# Mutating a minibinder against RluA

The target was the dual-specificity RNA pseudouridine synthase RluA from Pseudomonadota.

Target sequence: MLRPVIYNPPTHLKLDILYQDNDLIALNKPSGLLSVPGRGDDKQDCMHSRLQLEHPRALVIHRLDMPTSGLILFALNKEMQKRMSMLFEKKQINKQYIAKVHGVLKDKKGTIDQPLITDWINRPRQKIDYKNGKQSKTKYTLISSDNNNTSIVMLEPVTGRSHQLRVHMSSLGHAILGDDIYGTYQSRNASSRLLLHAEKINFIHPLTNKEINISCNVDFYEL

Starting minibinder sequence: MDDRPYLMDAEDLRDLLEQYKRKKGSSPELKEIMGMVEKIEREGGHDAKAFYEAYELFLKLIAQ

Modelled complex:
């Protein structure tokens, strides 16, 4: 069960630009900042509105969960917005996340295919539902484990359902640390933020046909 | 119930509308909200204003 939380995003306004061309910009979204505006005067500060201060024509093409950090893309014109939306819909964008999770994974690699749906009673919570859920697929690869019963896992979402990586890792018994929705009391309190980060993205630029590879480092993951 | 709609997107609202439809059937109000969500999804951007307009209508629908 979720607790009400006052929206208190990071106050540093300088954009962390990872890539930019005439059509597209990639930013490193900090944890705790909304991707797009929320409801009410107190939730208008978000990654999109901060970007619009420097790029008034910036357009949303996808979102990260509020507590998730890392790579987020914005289009700089409507044609690019349309083309990128089509690439997302057709699953032609390869995304890689890094997570620090509870426990030591038994398998070095695996796939989670459990279908997801919004939990009516406990919204905004998502749940696994084999009857009415929509197809959801996450590939995982164990990177390392430590002596504190935690693991670093690379995650490749094949589909993009809300909270997918968080629900899928929790369903394995390996909740992402700091997850206040899907974690246990212990794993939720093991970090002050969700330890999930959008690390890498790869796709073919739909207007130039060049391969785009963008990476974004995070401080809780060090080799 | 945790009513933090800023943690949801248009697809989540579609899931809720479909669940409502299965229990209560279709109505002009439901079809209007479904159309609003479809437009948000087709336009590729996560239009926050449109989303919250649709969500408010959804709340009115379920409150009756």
């Amino acid at each position: 069960m979720l607790r009400p939380v006052i929206y208190n995003p990071p106050t540093h306004l300088k954009l962390d630009i990872l890539y930019q061309d005439n059509d597209l910009i990639a930013l490193n979204k900090p944890s705790g900042l909304l991707s797009v505006p929320g409801r009410g005067d107190d939730k208008q500060d978000c990654m999109h509105s901060r970007l619009q201060l420097e790029h008034p024509r910036a357009l949303v093409i996808h979102r990260l969960d509020m507590p998730t950090s890392g790579l987020i893309l914005f289009a700089l014109n409507k044609e690019m917005q349309k083309r990128m939306s089509m690439l997302f819909e057709k699953k032609q964008i390869n995304k890689q996340y890094i997570a620090k999770v509870h426990g030591v994974l038994k398998d070095k690699k695996g796939t989670i295919d459990q279908p997801l749906i919004t939990d009516w009673i406990n919204r905004p919570r998502q749940k696994i539902d084999y009857k009415n859920g929509k197809q959801s697929k996450t590939k995982y690869t164990l990177i390392s484990s430590d002596n504190n019963n935690t693991s670093i896992v690379m995650l490749e979402p094949v589909t993009g359902r809300s909270h997918q990586l968080r629900v899928h890792m929790s369903s394995l018994g390996h909740a992402i640390l700091g997850d206040d929705i899907y974690g246990t009391y212990q794993s939720r309190n093991a970090s002050s933020r969700l330890l999930l980060h959008a690390e890498k993205i790869n796709f073919i630029h739909p207007l130039t046909n060049k391969e785009i590879n963008i990476s974004c480092n995070v401080d809780f993951y060090e080799l | 119930m945790d009513d933090r709609p800023y943690l949801m997107d248009a697809e989540d609202l579609r899931d809720l509308l479909e669940q409502y439809k299965r229990k209560k059937g279709s109505s002009p109000e439901l079809k209007e909200i479904m159309g609003m969500v479809e437009k948000i999804e087709r336009e590729g951007g996560h239009d926050a204003k449109a989303f919250y307009e649709a969500y408010e209508l959804f709340l009115k629908l379920i409150a009756q």

Nothing here was measured in the lab; all structures and binding effects are computational predictions.

## Design 1: Y55→F and E56→L

Making Y55→F and E56→L in the binder's helix 4 was predicted to destabilize the complex severely. Y55 had hydrogen-bonded to target R123, and E56 had formed a salt bridge with target R39. Phenylalanine lacks the hydroxyl and leucine the charge, so either loss could explain why no reliable binding pose emerged. The starting design remained the running best.

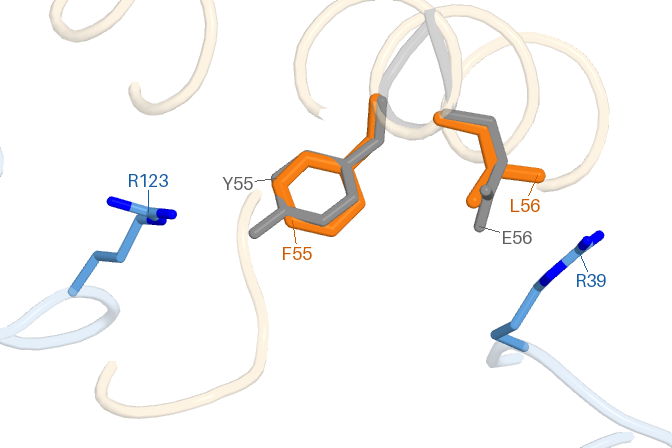
Y55→F and E56→L are laid onto the earlier pose, with old side chains gray, new ones orange, and target R39 and R123 blue. Here and below, any dashes link polar atoms that lie close in one sampled model; the text goes by what most predictions agree on, which may be fewer bonds.

## Design 2: M1→D and D9→L

The loop mutations M1→D and D9→L ranked far worse. M1 had only grazed target I121, whereas D9 had hydrogen-bonded to target S162. Leucine's side chain cannot make that bond, making it the likelier culprit, although the pose was too uncertain to tell.

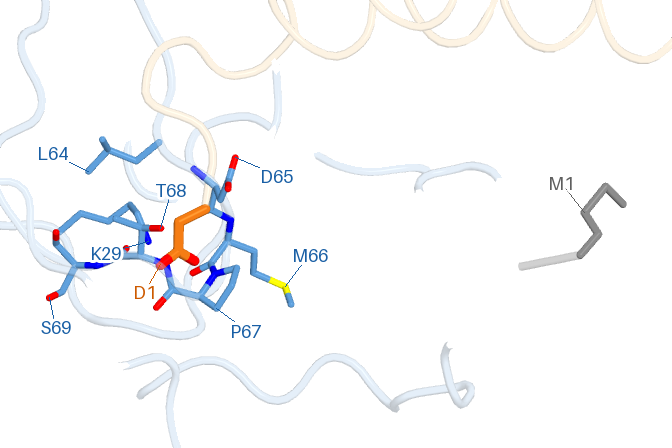
M1→D is overlaid on the earlier pose, with target residues including D65, M66 and P67.

## Design 3: L7→W and H46→E

With L7→W in helix 1 and H46→E in a loop, the binder came out far behind in the prediction. L7 had rested against target M66 and P124, and H46 against target V60 and H62. Tryptophan's bulk or glutamate's charge may have disrupted that fit, but the new contacts could not be modelled reliably.

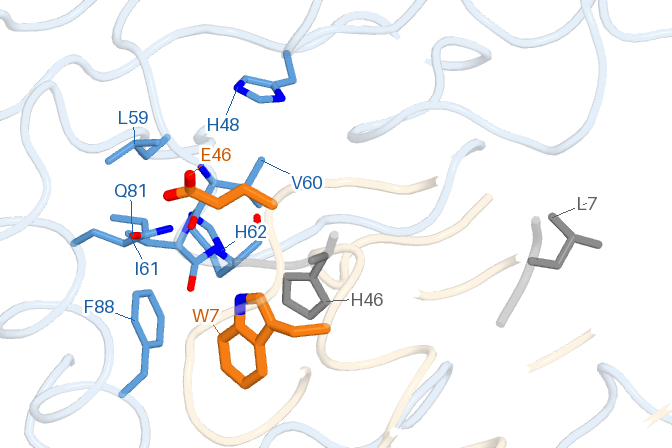
L7→W and H46→E are placed on the earlier pose, with target residues including V60, I61 and H62.

## Design 4: D15→P and E56→Q

Combining D15→P in helix 2 with E56→Q in helix 4 ranked far lower, leaving no dependable pose. D15 had hydrogen-bonded to the side chain and backbone of target T118 and paired with target K134. Proline offers none of that chemistry and tends to kink helices, while glutamine cannot keep the salt bridge to target R39. Both may have contributed.

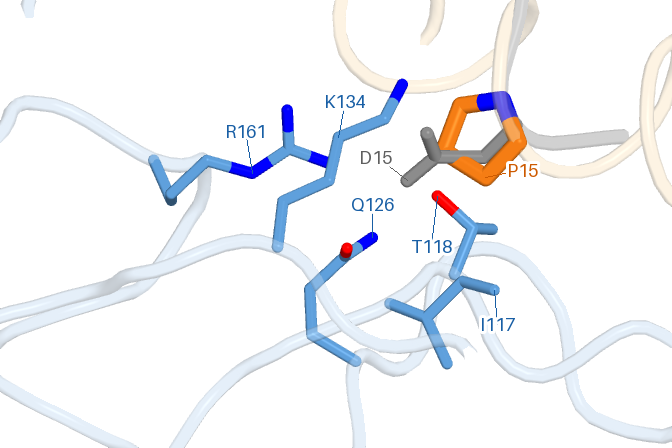
D15→P is laid onto the earlier pose beside target I117, T118, K134 and R161.

## Design 5: D15→H and F58→P

A binder carrying D15→H in helix 2 and F58→P in helix 4 was predicted to bind much more weakly. Histidine removed the negative charge facing target K134, and proline replaced a ring that had leaned on target W120, possibly distorting the helix too. With the binder's placement uncertain, neither could be singled out.

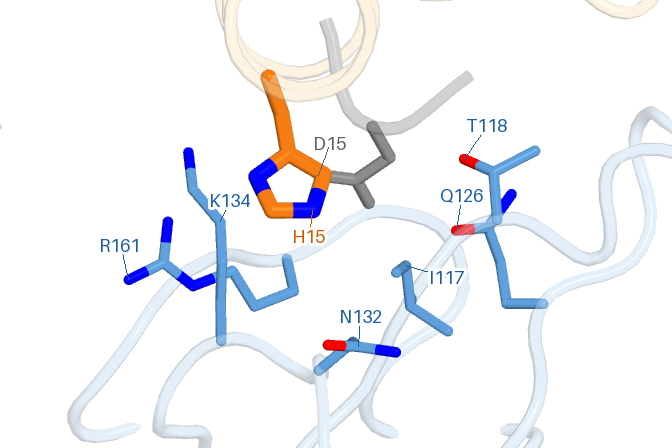
D15→H is shown with target residues including T118, K134 and R161.

## Design 6: L59→V

On its own, L59→V in helix 4 ranked worse. L59 had made only marginal contact with target R123, so the contacts did not explain why the pose became unreliable. Valine's poorer fit to helices is one possibility. The starting design was still the running best.

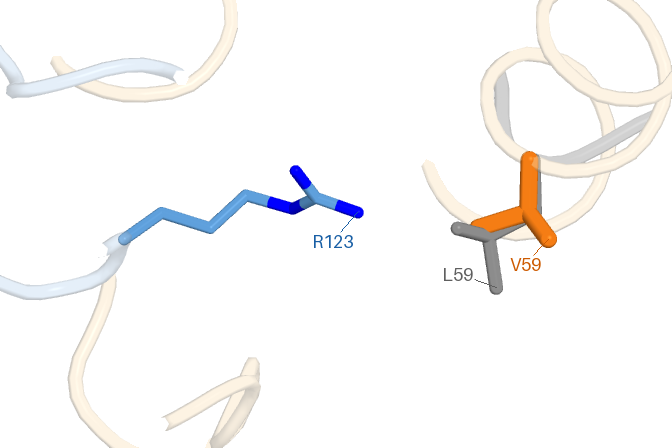
L59→V is shown near target R123.

## Design 7: D9→N and E11→D

Together, D9→N in a loop and E11→D in helix 2 were predicted to stabilize the complex, and this design became the running best. N9 kept the hydrogen bond to target S162, suggesting that this position needed polarity more than charge. The shorter D11 gave up a salt bridge to target R161, and binder E56 lost its packing against target R39, so the contacts offered no clear reason for the gain.

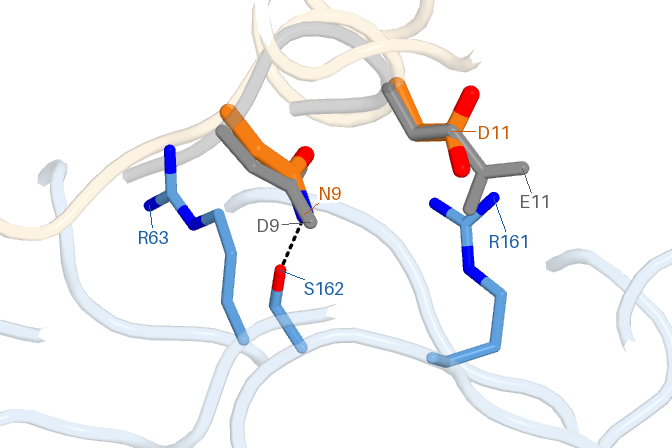
D9→N and E11→D appear with target R63, R161 and S162.

## Design 8: P5→D and L7→D

Adding P5→D and L7→D in helix 1 ranked higher, and both were carried forward. P5 had scarcely reached target R39, whereas D5 formed a salt bridge with it. D7 gave up leucine's packing against target M66 and P124 and sat near target D65, another negative charge. The new bridge plausibly outweighed that cost, but neither mutation was tested alone.

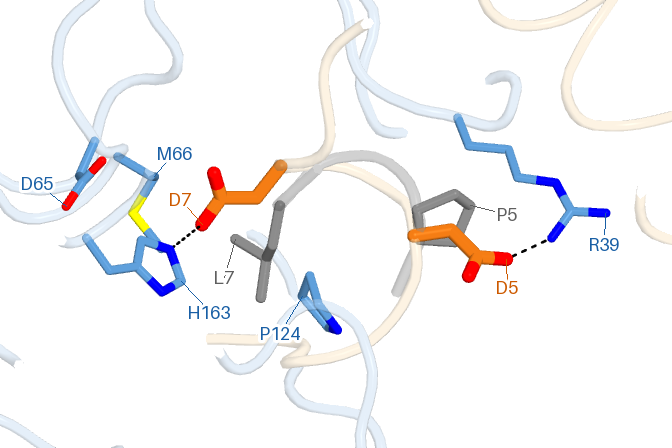
P5→D and L7→D appear with target R39, D65, M66, P124 and H163.

## Design 9: R22→L

R22→L in helix 2 ranked about level with the running best and was not kept. Arginine had lain against target N132, which leucine hardly reached, suggesting that this contact contributed little.

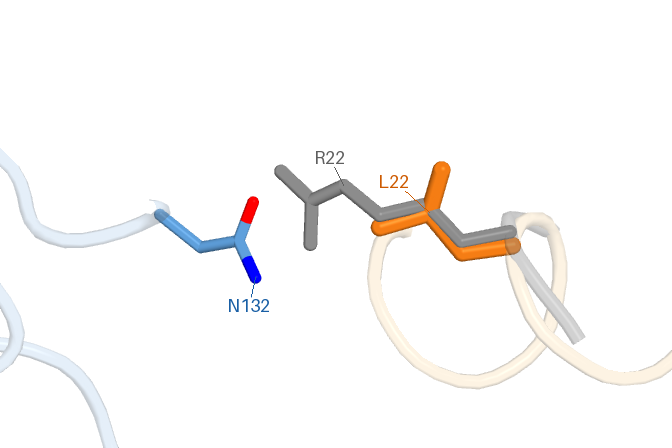
R22→L is shown beside target N132.

## Design 10: Y6→Q and D12→N

The pairing of Y6→Q in helix 1 and D12→N in helix 2 came out behind in the prediction and was dropped. Y6 had nestled against target L34, G38, K43 and M66; glutamine retained only L34 and K43. N12 preserved the hydrogen bonds to target T118 and S162. Losing the ring or the charge may have outweighed new packing elsewhere, against target V5 and P124.

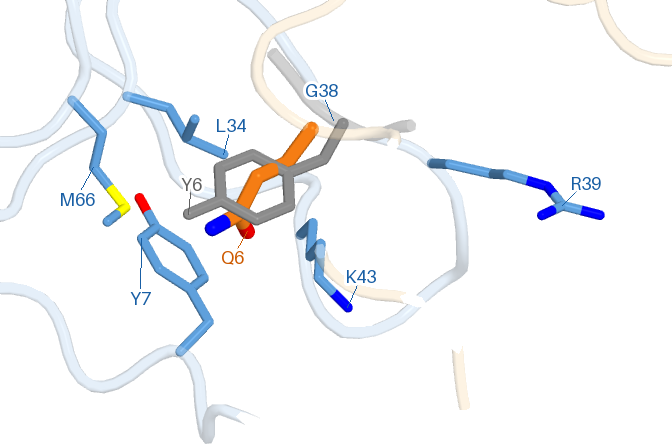
Y6→Q is shown among target residues including L34, G38, K43 and M66.

## Design 11: D7→S and D15→A

D7→S in helix 1 plus D15→A in helix 2 was predicted to destabilize the complex greatly, and no trustworthy pose remained. Serine should have eased repulsion from target D65, so suspicion fell on alanine. It could replace neither D15's hydrogen bonds to target T118 nor its salt bridges to target K134 and R161.

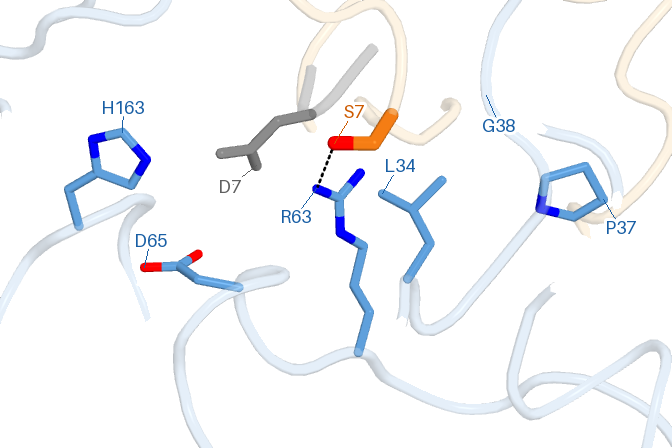
D7→S is shown with target residues including R63, D65 and H163.

## Design 12: R4→P and Y6→F

The helix 1 mutations R4→P and Y6→F left the ranking essentially unchanged, and the running best stood. R4 had only brushed target L2 and P124, so proline had little to lose. F6 lost target L34 and G38, gained V5, and kept K43 and M66, suggesting that tyrosine's hydroxyl was dispensable.

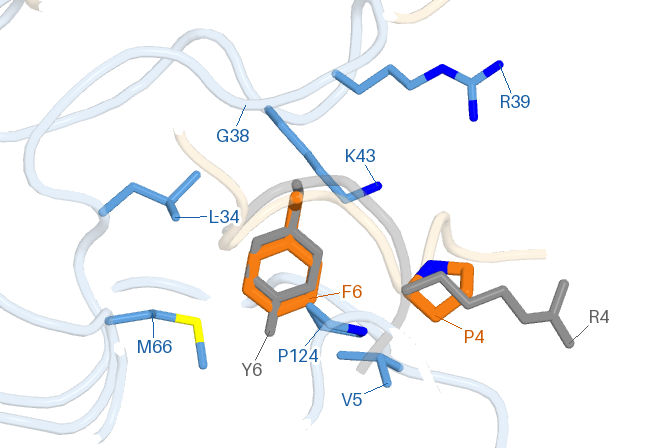
R4→P and Y6→F appear with target residues including V5, K43, M66 and P124.

## Design 13: Y6→H

With Y6→H alone in helix 1, the binder was predicted to bind about as tightly as the running best, which stayed in place. Histidine lost target G38 but held L34, K43 and M66. Like phenylalanine, and unlike glutamine, it still reached M66, hinting that a flat ring suited this patch.

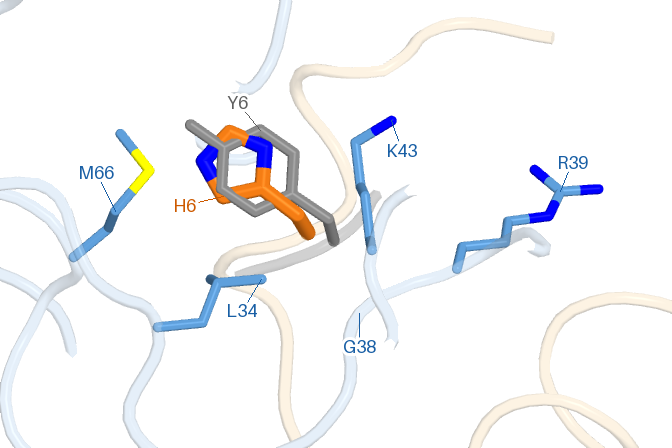
Y6→H is shown with target L34, G38, R39, K43 and M66.

## Design 14: D3→E and I62→V

D3→E in helix 1 and I62→V in helix 4 ranked neither better nor worse, and were not retained. D3 had lacked a steady partner, while the longer E3 reached target P4 and V5. Valine, like isoleucine, sat against target W120, and binder D7 gained a hydrogen bond to the backbone of target M66. The added contacts brought no evident benefit.

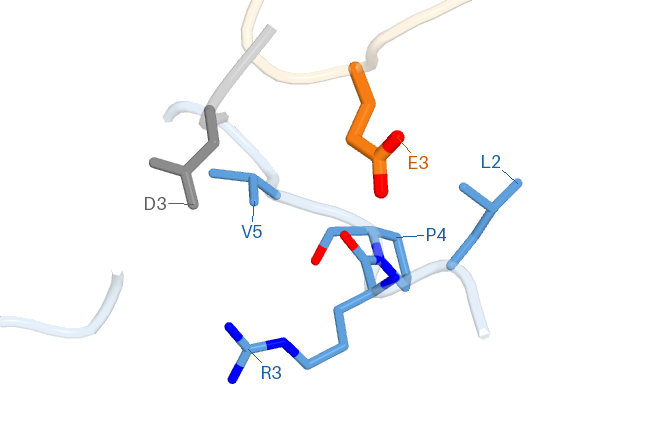
D3→E appears with target L2, R3, P4 and V5, with the old binder laid onto the new pose.

## Design 15: D11→E and Y52→W

D11→E in helix 2 with Y52→W in helix 4 came out roughly even in the prediction, so neither was adopted. The longer E11 restored the salt bridge to target R161. W52 covered target G38 and R39 as tyrosine had, but its hydrogen bonding moved from the backbone of R39 to that of P37 and G38. Binder A48 also settled against target P37. Why these gains made no difference was unclear.

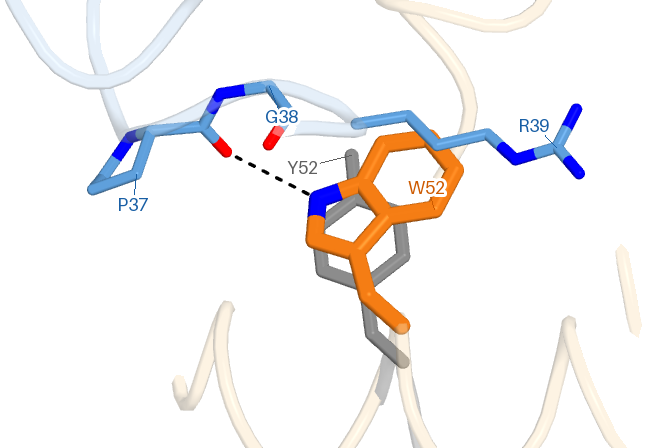
Y52→W is shown beside target P37, G38 and R39.

## Design 16: I62→E

With I62→E in helix 4, the binder was predicted to bind more tightly and became the running best. Isoleucine had simply rested on target W120; glutamate hydrogen-bonded to it and formed a salt bridge with target R123. A carboxylate probably suited this spot because it could engage both the indole NH and the neighboring positive charge. Elsewhere, binder M8 and K23 gained packing against target R123 and W120, respectively, and binder D12 hydrogen-bonded to target Q126.

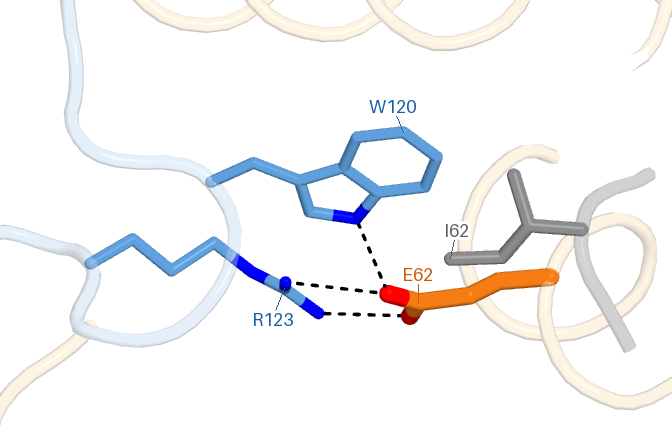
I62→E is shown with target W120 and R123.

## Design 17: A48→R

A48→R in helix 4 ranked about the same and was not kept. Alanine had just skimmed target P37; arginine hydrogen-bonded to that residue's backbone and lay against target V36. It also brought positive charge near target R63, perhaps cancelling the benefit, and binder R4 lost its packing against target L2.

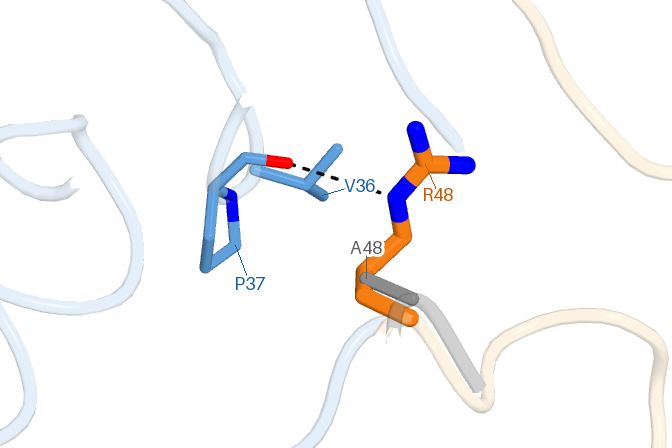
A48→R is shown beside target V36 and P37.

## The overall best: P5→D, L7→D, D9→N, E11→D and I62→E

Design 16 was the overall best, ranking far better than the start, with a confidently predicted interface.

Final sequence: MDDRDYDMNADDLRDLLEQYKRKKGSSPELKEIMGMVEKIEREGGHDAKAFYEAYELFLKLEAQ

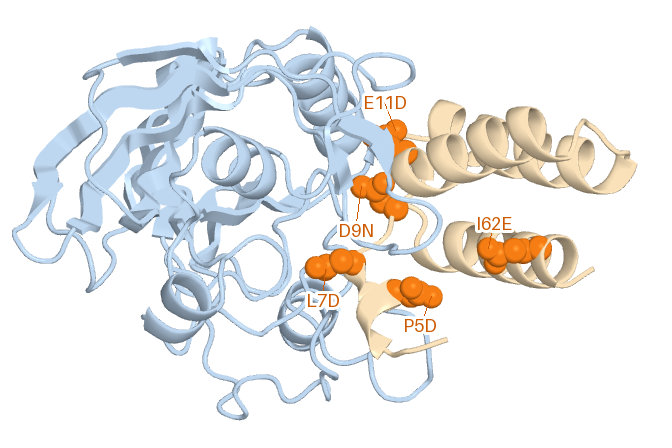
The final complex shows the target in pale blue and the binder in pale orange, with side chains that differ from the start as orange spheres.

## What RluA wants from a binder

The predictions favored acidic side chains facing the target's basic residues: binder D5 and E56 at target R39, binder D15 at target K134 and R161, and binder E62 at target R123 and neighboring W120. Only E62's benefit was isolated by a single mutation, and a salt bridge from binder position 11 appeared optional.

They also favored a hydrogen-bonding side chain at binder position 9 for target S162, and an aromatic ring at position 6 near target M66. The best design retained binder D12, H46 and Y55 as polar partners, with L16, Q19 and Y20 gathered around target W120.

The predictions argued against replacing binder D15 or E56, since every such design fell far behind, though always with a second mutation present. Prolines within helices 2 and 4, leucine at position 9, valine at 59, and the L7→W and H46→E pair also belonged to lower-ranked designs.